Q: What is the target, and where does the binder sit?

A: It is primosomal replication protein N from a gammaproteobacterium. The site is a patch of strands and two neighboring loops. All structures and binding outcomes here are computed, not measured.

Q: The target sequence is: MAPGPRGVDQRAEDPQCNELVLTGQLLKPAEIRTTPAGIPIARFVLVHRSRRREAGQMREVECRMSVIASGEALTAGIAGWSPGTRLQVKGFLSRAGYRAPDMRVELHALNIQQR

The starting design, a 94-residue minibinder, is: SEELEELFDKFLDRLSEIDSEELRWWAIILREDLRYILERYGSEETAERLRKDAGEIFIEKMKEMTDEELREFLEENGYEFLEELERIFEEAQQ

Predicted structure:
Amino acid sequence: MAPGPRGVDQRAEDPQCNELVLTGQLLKPAEIRTTPAGIPIARFVLVHRSRRREAGQMREVECRMSVIASGEALTAGIAGWSPGTRLQVKGFLSRAGYRAPDMRVELHALNIQQR
Amino acid sequence: SEELEELFDKFLDRLSEIDSEELRWWAIILREDLRYILERYGSEETAERLRKDAGEIFIEKMKEMTDEELREFLEENGYEFLEELERIFEEAQQ
Repeated sequence: MAPGPRGVDQRAEDPQCNELVLTGQLLKPAEIRTTPAGIPIARFVLVHRSRRREAGQMREVECRMSVIASGEALTAGIAGWSPGTRLQVKGFLSRAGYRAPDMRVELHALNIQQR
Repeated sequence: SEELEELFDKFLDRLSEIDSEELRWWAIILREDLRYILERYGSEETAERLRKDAGEIFIEKMKEMTDEELREFLEENGYEFLEELERIFEEAQQ
């Protein structure tokens, strides 16, 4: 193991924040595949609906967010979720692909809770 | 070598953009398995060499294949490729 390393000046520079918490319902059963190394990966879509105050007015908000979850801890139990299951996902956003418009993003899960 | 790492990441991103859910899945699978292999078995030096070589291989295949050919190539060879990479890394660690 390499010598320590932390204490690096990385913490002295303010890192960019990229944190998202989203609640929604599962649209369809999750797609799950396992890599050759045995890593389970799940992909699913959350449907979020809420009412939000924006510039002094209430508006209805709806979006569909693609979610990617990797690893045993995050993916445990996902195969048993049916459409409509309520979920809270915490994670970060990343662009869906190189040629995608800059506005297409996916939510990479770091924590998933069934509600 | 930083340029090659960037090129590899761009290749995986481009693979995920092709209008094919199977190639999108392959981009995800390739990225996760390589990360796992590097974390478990890799030294920084070995990881850089293999990451670079893997990137060059995929770039050359991408240039010569249609989307359908690429999908078929990965379906036939993708798991074997990743298993061989893991074996090579594991042996290099010893």

How do they meet?

A: The binder's helix 2 crosses the strands, where target Ile41 lies beside charged Glu31, Arg33 and Arg43. Helix 1 meets the target's Ala96–Arg99 loop, and helix 4 touches target Pro36. From here on, residues belong to the binder unless marked as the target's. Each variant is compared with the parent, the best design so far.

Q: For predicted binding, is p.Arg14Leu + p.Glu17Arg + p.Glu22Asn + p.Tyr36Ile an upgrade or a downgrade?

A: A large downgrade, with no reliable placement on the target. In the parent, Glu17 hydrogen-bonds to the target's loop backbone, Glu22 pairs with target Arg33, and Tyr36 rests on target Ala37 and Ile39. Arg17 may be repelled by target Arg99, and Asn22 cannot form a salt bridge.

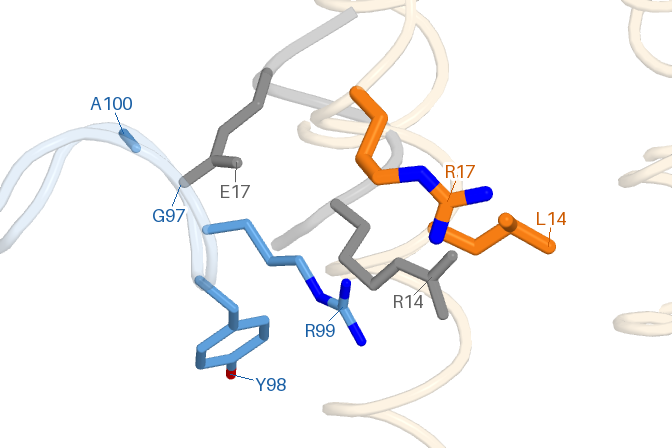
p.Glu17Arg and p.Arg14Leu with target Gly97–Ala100; old side chains are gray, new ones orange and target residues blue. Each close-up shows one of several predicted models, with close polar atoms joined by dashes; some don't hold up in repeat predictions, and the text doesn't count them.

Q: p.Glu21Asp + p.Glu22Val + p.Leu82Val + p.Glu83Val: keep or toss?

A: Toss; predicted binding worsens, and the pose is uncertain. Val22 cannot pair with target Arg33, and Val82 may fall short of target Pro36, which Leu82 covers.

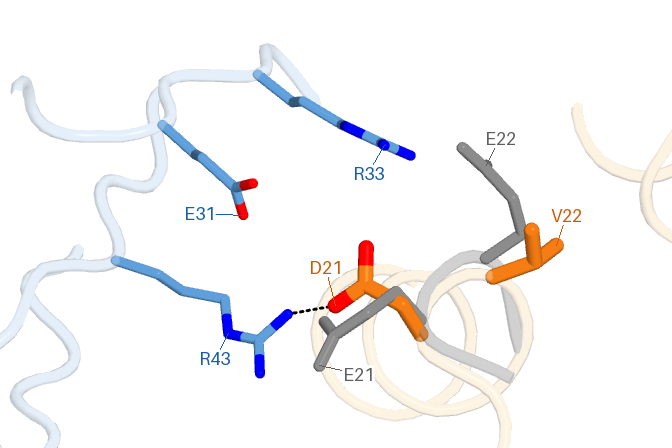
p.Glu21Asp and p.Glu22Val with target Glu31, Arg33 and Arg43.

Q: Which is predicted to bind more tightly, p.Glu17Ser + p.Arg35Lys or the parent?

A: The variant, which becomes the parent. Ser17 keeps only one of the glutamate's backbone hydrogen bonds, to target Tyr98, and position 35 has no steady contact either way. The contacts don't explain the gain, though a small residue may fit the loop more easily.

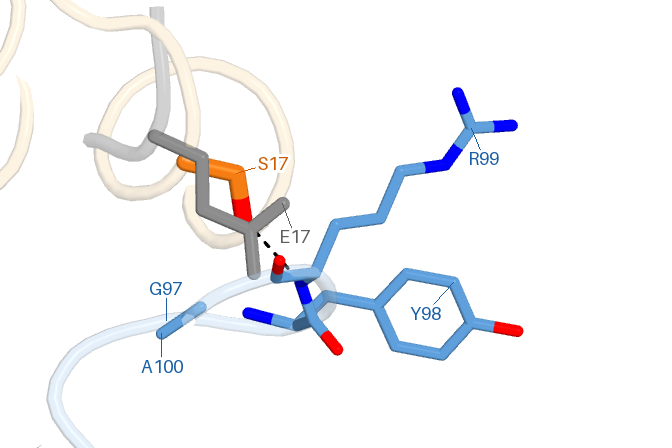
p.Glu17Ser with target Gly97–Ala100.

Q: True or false: p.Trp25Asp + p.Glu32His + p.Tyr79Glu changes predicted binding very little.

A: False; it deteriorates sharply, leaving no dependable pose. Trp25 hydrogen-bonds to target Glu31 and lies across target Arg33, Ile41 and Arg43, a surface aspartate cannot cover. Glu32's contact with target Ile41 and Tyr79's with target Pro36 are also at stake.

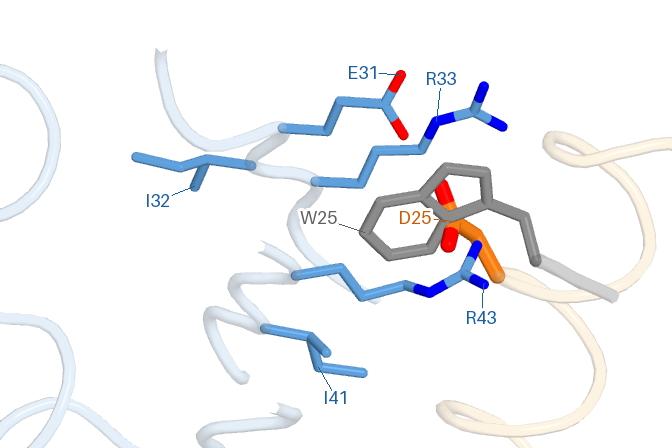
p.Trp25Asp, overlaid on the parent's pose, with target Glu31, Arg33, Ile41 and Arg43.

Q: Is p.Ile29Trp + p.Tyr36Phe + p.Glu83Met a predicted upgrade or downgrade?

A: A steep downgrade, with no clear docking position. Ile29 sits against target Thr35, where tryptophan may be too bulky, although the other changes could contribute.

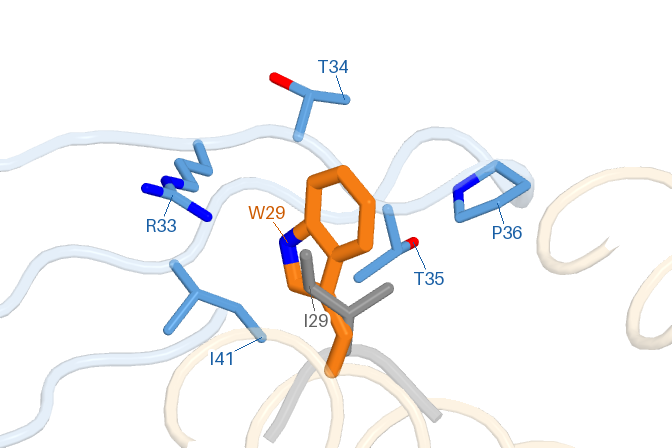
p.Ile29Trp with target Arg33–Pro36 and Ile41.

Q: p.Asp33Gly + p.Tyr36Glu: keep or toss?

A: Toss; modelled binding weakens. Gly33 loses the aspartate's hydrogen bonds to target Thr35 and the backbone of target Ala37. Glu36 picks up a bond to that threonine but loses the tyrosine's contact with the alanine, apparently a poor trade.

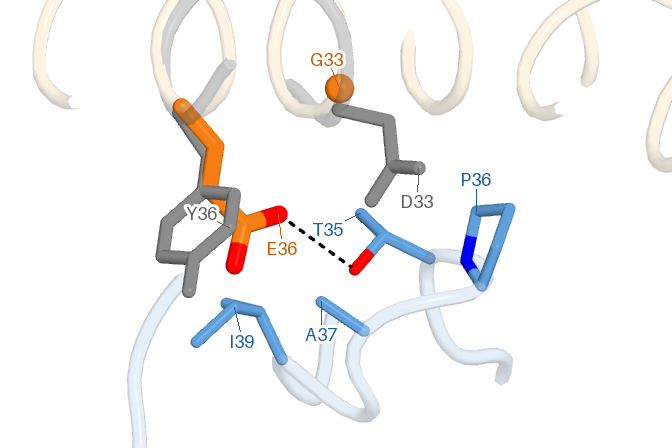
p.Asp33Gly and p.Tyr36Glu with target Thr35–Ala37 and Ile39.

Q: Which should bind more tightly, p.Leu74Phe + p.Glu86Ile or the parent?

A: The variant is predicted to, so both changes carry forward. In helix 4, Glu86 only grazes target Ala37, whereas Ile86 settles against it, plausibly a better partner for a methyl group. Position 74 stays off the interface. Glu32 gains a hydrogen bond to target Ser70, while Ser17 loses its bond to target Tyr98.

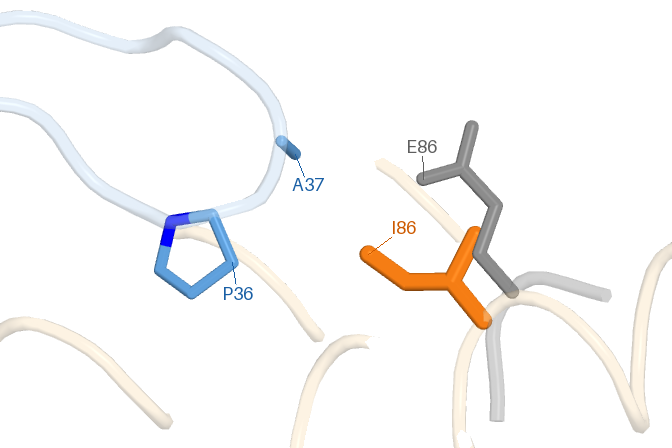
p.Glu86Ile with target Pro36 and Ala37.

Q: True or false: p.Arg24Lys + p.Glu32Leu + p.Asp33Thr + p.Glu83Lys changes predicted binding very little.

A: False; it deteriorates. Leu32 still touches target Ile41 but cannot hydrogen-bond to target Ser70, and Thr33 loses both of the aspartate's bonds. These losses probably matter more than the lysines, whose contacts resemble their predecessors'.

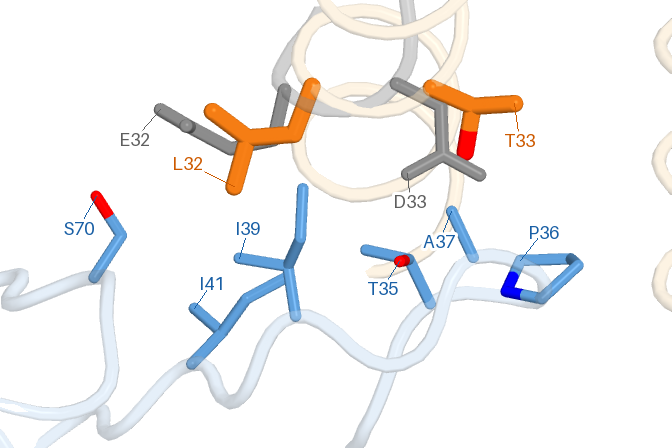
p.Glu32Leu and p.Asp33Thr with target Thr35, Ala37, Ile41 and Ser70.

Q: For computed binding, is p.Ile28Leu + p.Tyr36Arg an upgrade or a downgrade?

A: A downgrade. Leu28 meets the same target residues as isoleucine: Ile41, Arg43 and Ile68. Arg36 keeps target Ile39 but loses target Ala37, hinting that a ring suits this nonpolar pair better.

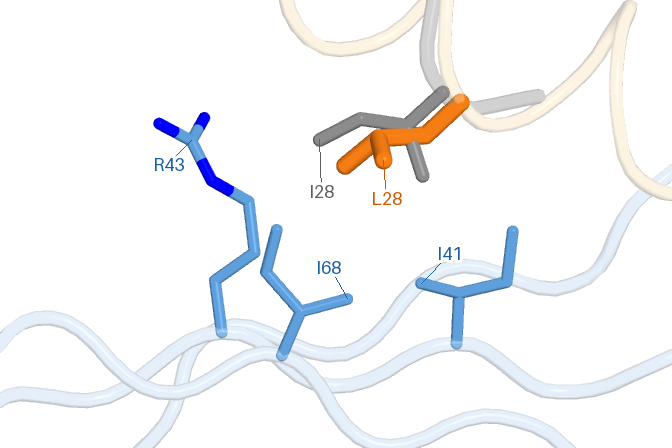
p.Ile28Leu with target Ile41, Arg43 and Ile68.

Q: p.Asp13Tyr + p.Trp25Glu + p.Asp33Thr + p.Tyr79Leu: keep or toss?

A: Toss; predicted binding falls steeply, and no convincing complex emerges. The changes remove Trp25's broad ring, the carboxylate of Asp33, and Asp13's salt bridge to target Arg95. Any of these could be costly.

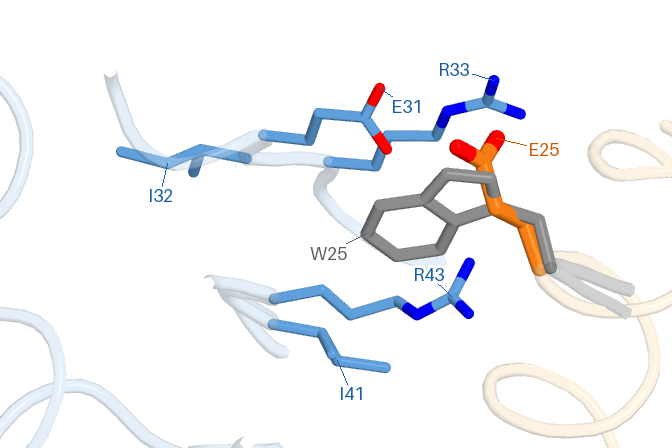
p.Trp25Glu, overlaid on the parent's pose, with target Glu31, Arg33, Ile41 and Arg43.

Q: Which is predicted to bind more tightly, p.Glu21Asp + p.Asp33Glu or the parent?

A: The parent. Asp21 preserves the salt bridge to target Arg43. The longer Glu33 still bonds to the backbone of target Ala37 but misses target Thr35, and Glu32 loses target Ser70. Keeping the charge seems insufficient if the geometry shifts.

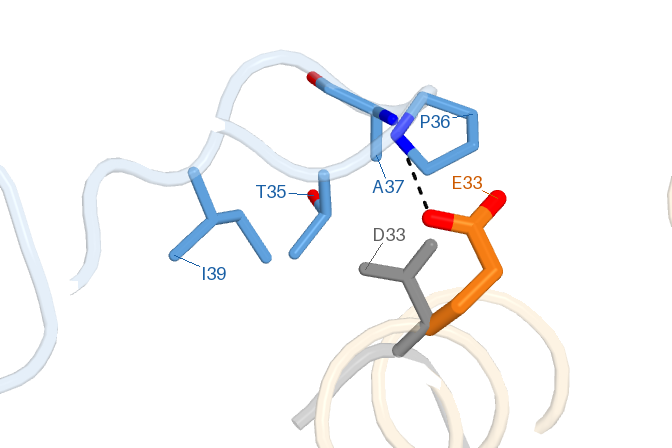
p.Asp33Glu with target Thr35–Ala37 and Ile39.

Q: True or false: p.Ser17Lys + p.Asp33Gly + p.Tyr36Glu + p.Ile86Glu changes predicted binding very little.

A: False; it drops greatly, with no trustworthy pose. Asp33, Tyr36 and Ile86 all touch target Ala37, so that loop's three partners are replaced at once. Lys17 also brings positive charge toward target Arg99.

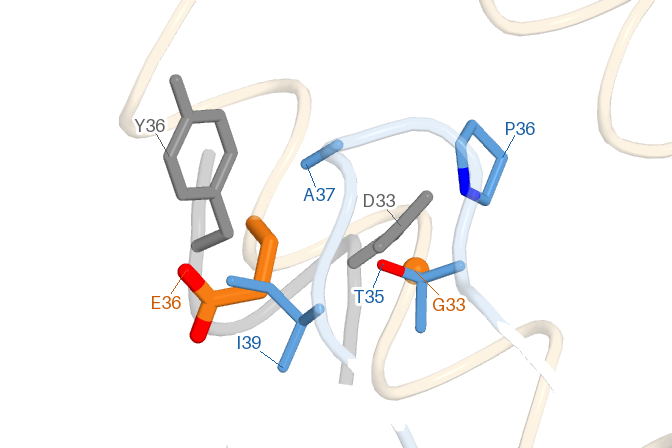
p.Asp33Gly and p.Tyr36Glu with target Thr35–Ala37 and Ile39.

Q: Is p.Asp13Ser + p.Ser17Leu + p.Leu82Tyr a predicted upgrade or downgrade?

A: A large downgrade, and the binder's position is unresolved. Ser13 lacks the charge to pair with target Arg95. Leu17 and Tyr82 may crowd the target's loops at Tyr98 and Pro36, respectively.

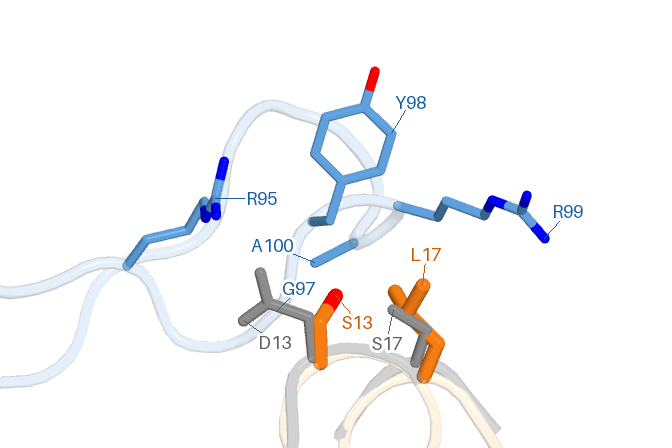
p.Ser17Leu and p.Asp13Ser, overlaid on the parent's pose, with target Arg95 and Gly97–Ala100.

Q: p.Ile29Gln + p.Asp33Tyr: keep or toss?

A: Toss; expected binding is much poorer, without a credible pose. Both parent residues touch target Thr35. Glutamine makes a nonpolar contact polar, and tyrosine is probably too large to reproduce the aspartate's hydrogen bonds.

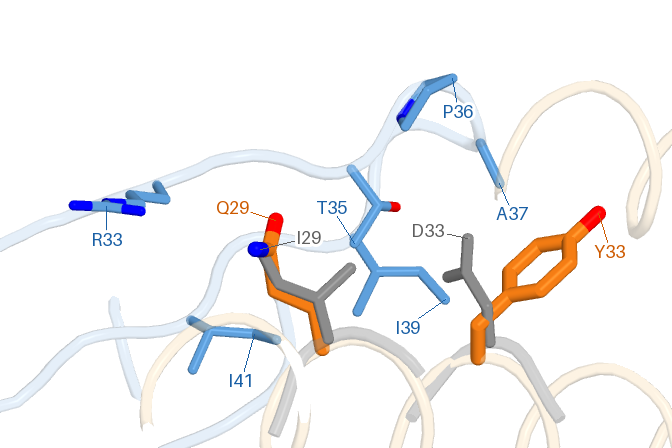
p.Asp33Tyr and p.Ile29Gln with target Arg33 and Thr35–Ala37.

Q: Which is predicted to bind more tightly, p.Glu21Tyr + p.Ile29Leu + p.Asp33Gln + p.Lys63Glu or the parent?

A: The variant, now the parent. Tyr21 gives up the salt bridge to target Arg43 but rests against that residue, and hydrogen-bonds to target Glu31 where glutamate faced a like charge. Leu29 reaches target Arg33 as well as Thr35. Gln33 retains both of the aspartate's hydrogen bonds, and Glu63 makes no steady contact. Relieved repulsion and wider packing may both help, but no change is isolated.

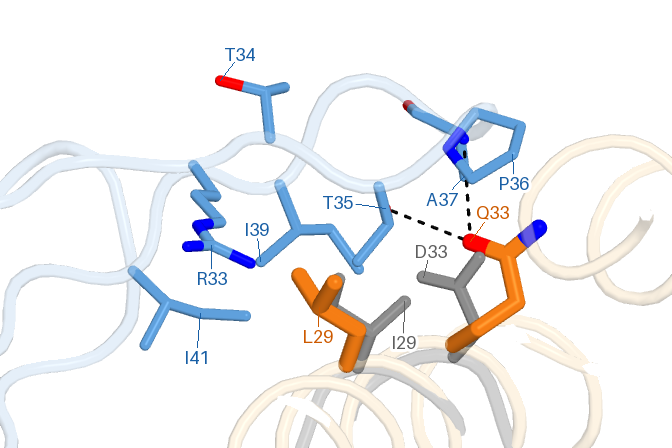
p.Asp33Gln and p.Ile29Leu with target Arg33–Ala37.

Q: True or false: p.Ser17Glu + p.Glu22Asp + p.Ile86Gln changes predicted binding very little.

A: False; it worsens. In this parent, Ser17 hydrogen-bonds to the backbone of target Tyr98 and Arg99, while Glu17 merely leans on them. The shorter Asp22 loses the salt bridge to target Arg33, and Gln86 only brushes target Pro36 and Ala37.

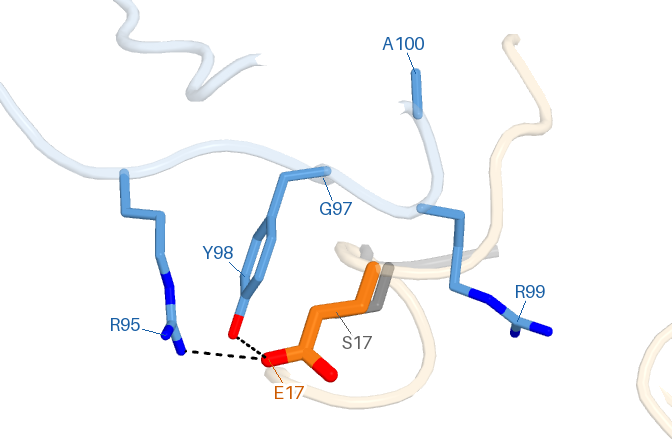
p.Ser17Glu with target Arg95 and Gly97–Ala100.

Q: For modelled binding, is p.Trp25Asn + p.Gln33Tyr + p.Glu83Leu + p.Ile86Arg an upgrade or a downgrade?

A: A severe downgrade, with no settled pose. Asparagine cannot span the strands as Trp25 does, and the other changes all alter partners of the target's Thr35–Ala37 stretch, so the blame cannot be divided.

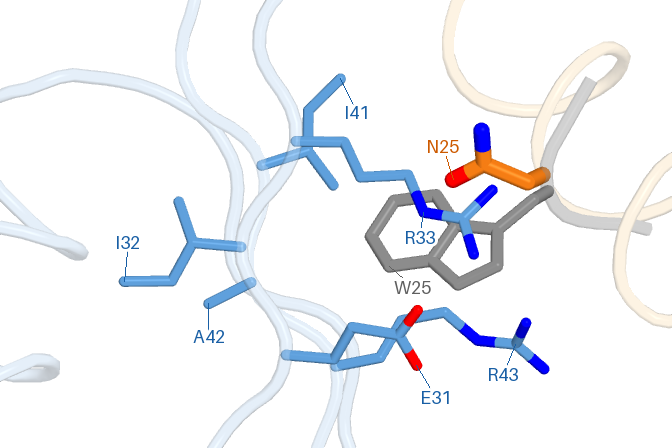
p.Trp25Asn, overlaid on the parent's pose, with target Glu31, Arg33, Ile41 and Arg43.

Q: p.Ser17Lys + p.Gln33Leu + p.Tyr79Glu: keep or toss?

A: Toss; predicted binding is far weaker. Lys17 loses the serine's backbone hydrogen bonds, Leu33 has no polar group for target Thr35 or Ala37, and Glu79 leaves target Pro36. Three helices loosen together, which may explain the size of the drop.

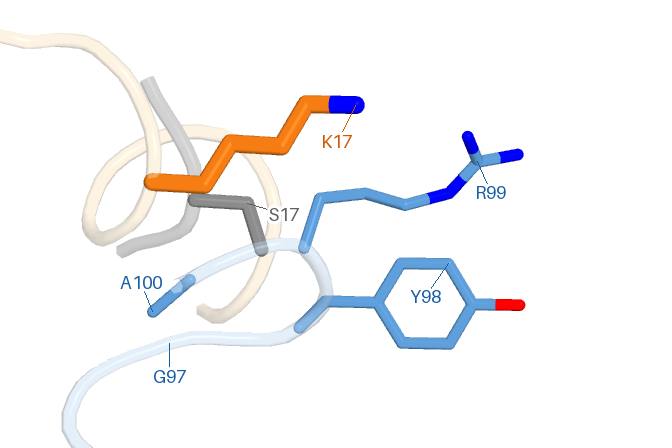
p.Ser17Lys with target Gly97–Ala100.

Q: Which is predicted to bind more tightly, p.Ile37Leu + p.Thr66Ser + p.Glu75Ser or the parent?

A: The variant, so its changes stay. None of these positions steadily touches the target, before or after. Gln33 gains packing against target Ala37, and Glu22 no longer sits close to the like charge of target Glu31, so any effect is probably indirect.

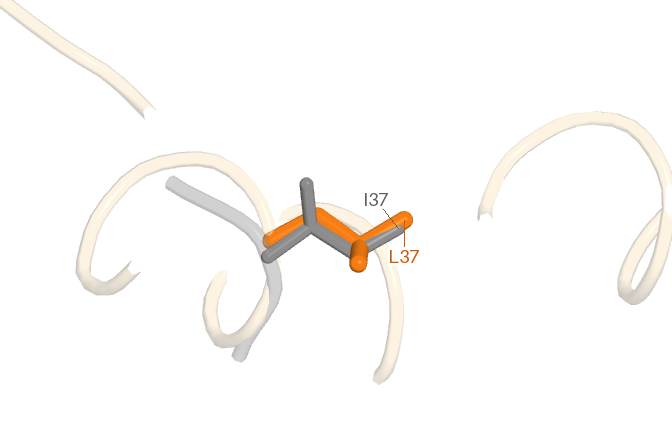
p.Ile37Leu, with no target residue near enough to draw.

Q: Which design is best overall?

A: That last variant, with a confidently modelled interface and far better predicted binding than the start. Its sequence is: SEELEELFDKFLDRLSSIDSYELRWWAILLREQLKYLLERYGSEETAERLRKDAGEIFIEKMEEMSDEELREFFSENGYEFLEELIRIFEEAQQ

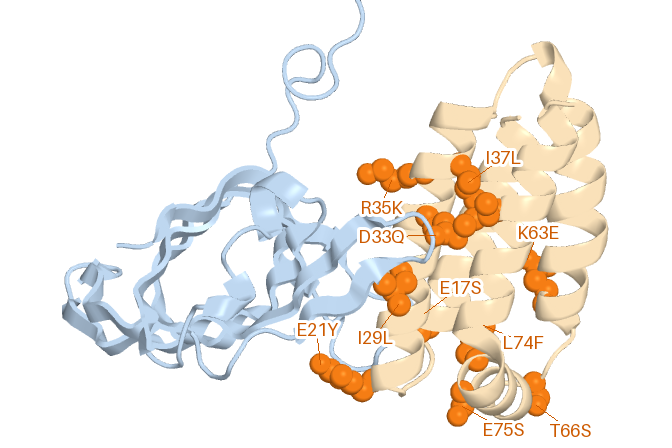
The final complex, target pale blue and binder pale orange, with side chains that differ from the start as orange spheres.

Q: What does this target want from a binder?

A: Most changes come in groups, so single-position preferences are inferences. Across the strands, the predictions favor Trp25, with aliphatic residues at 28 and 29, Tyr21 bonding to target Glu31, Glu22 reaching target Arg33, and Glu32 beside target Ile41 and Ser70. Arg24 pairs with target Glu106 in the final model.

At position 33, they favor glutamine or aspartate, which bond to both target Thr35 and the backbone of target Ala37. Tyr36, Tyr79, Leu82 and Ile86 supply nonpolar surface around target Pro36, Ala37 and Ile39. Along the target's Ala96–Arg99 loop, they favor the short polar Asp13, Ser16 and Ser17, which hydrogen-bond to its backbone.

They disfavor designs with small polar or acidic replacements for Trp25, long side chains at 17, charges at 36 or 86, or a residue at 33 that misses either hydrogen bond.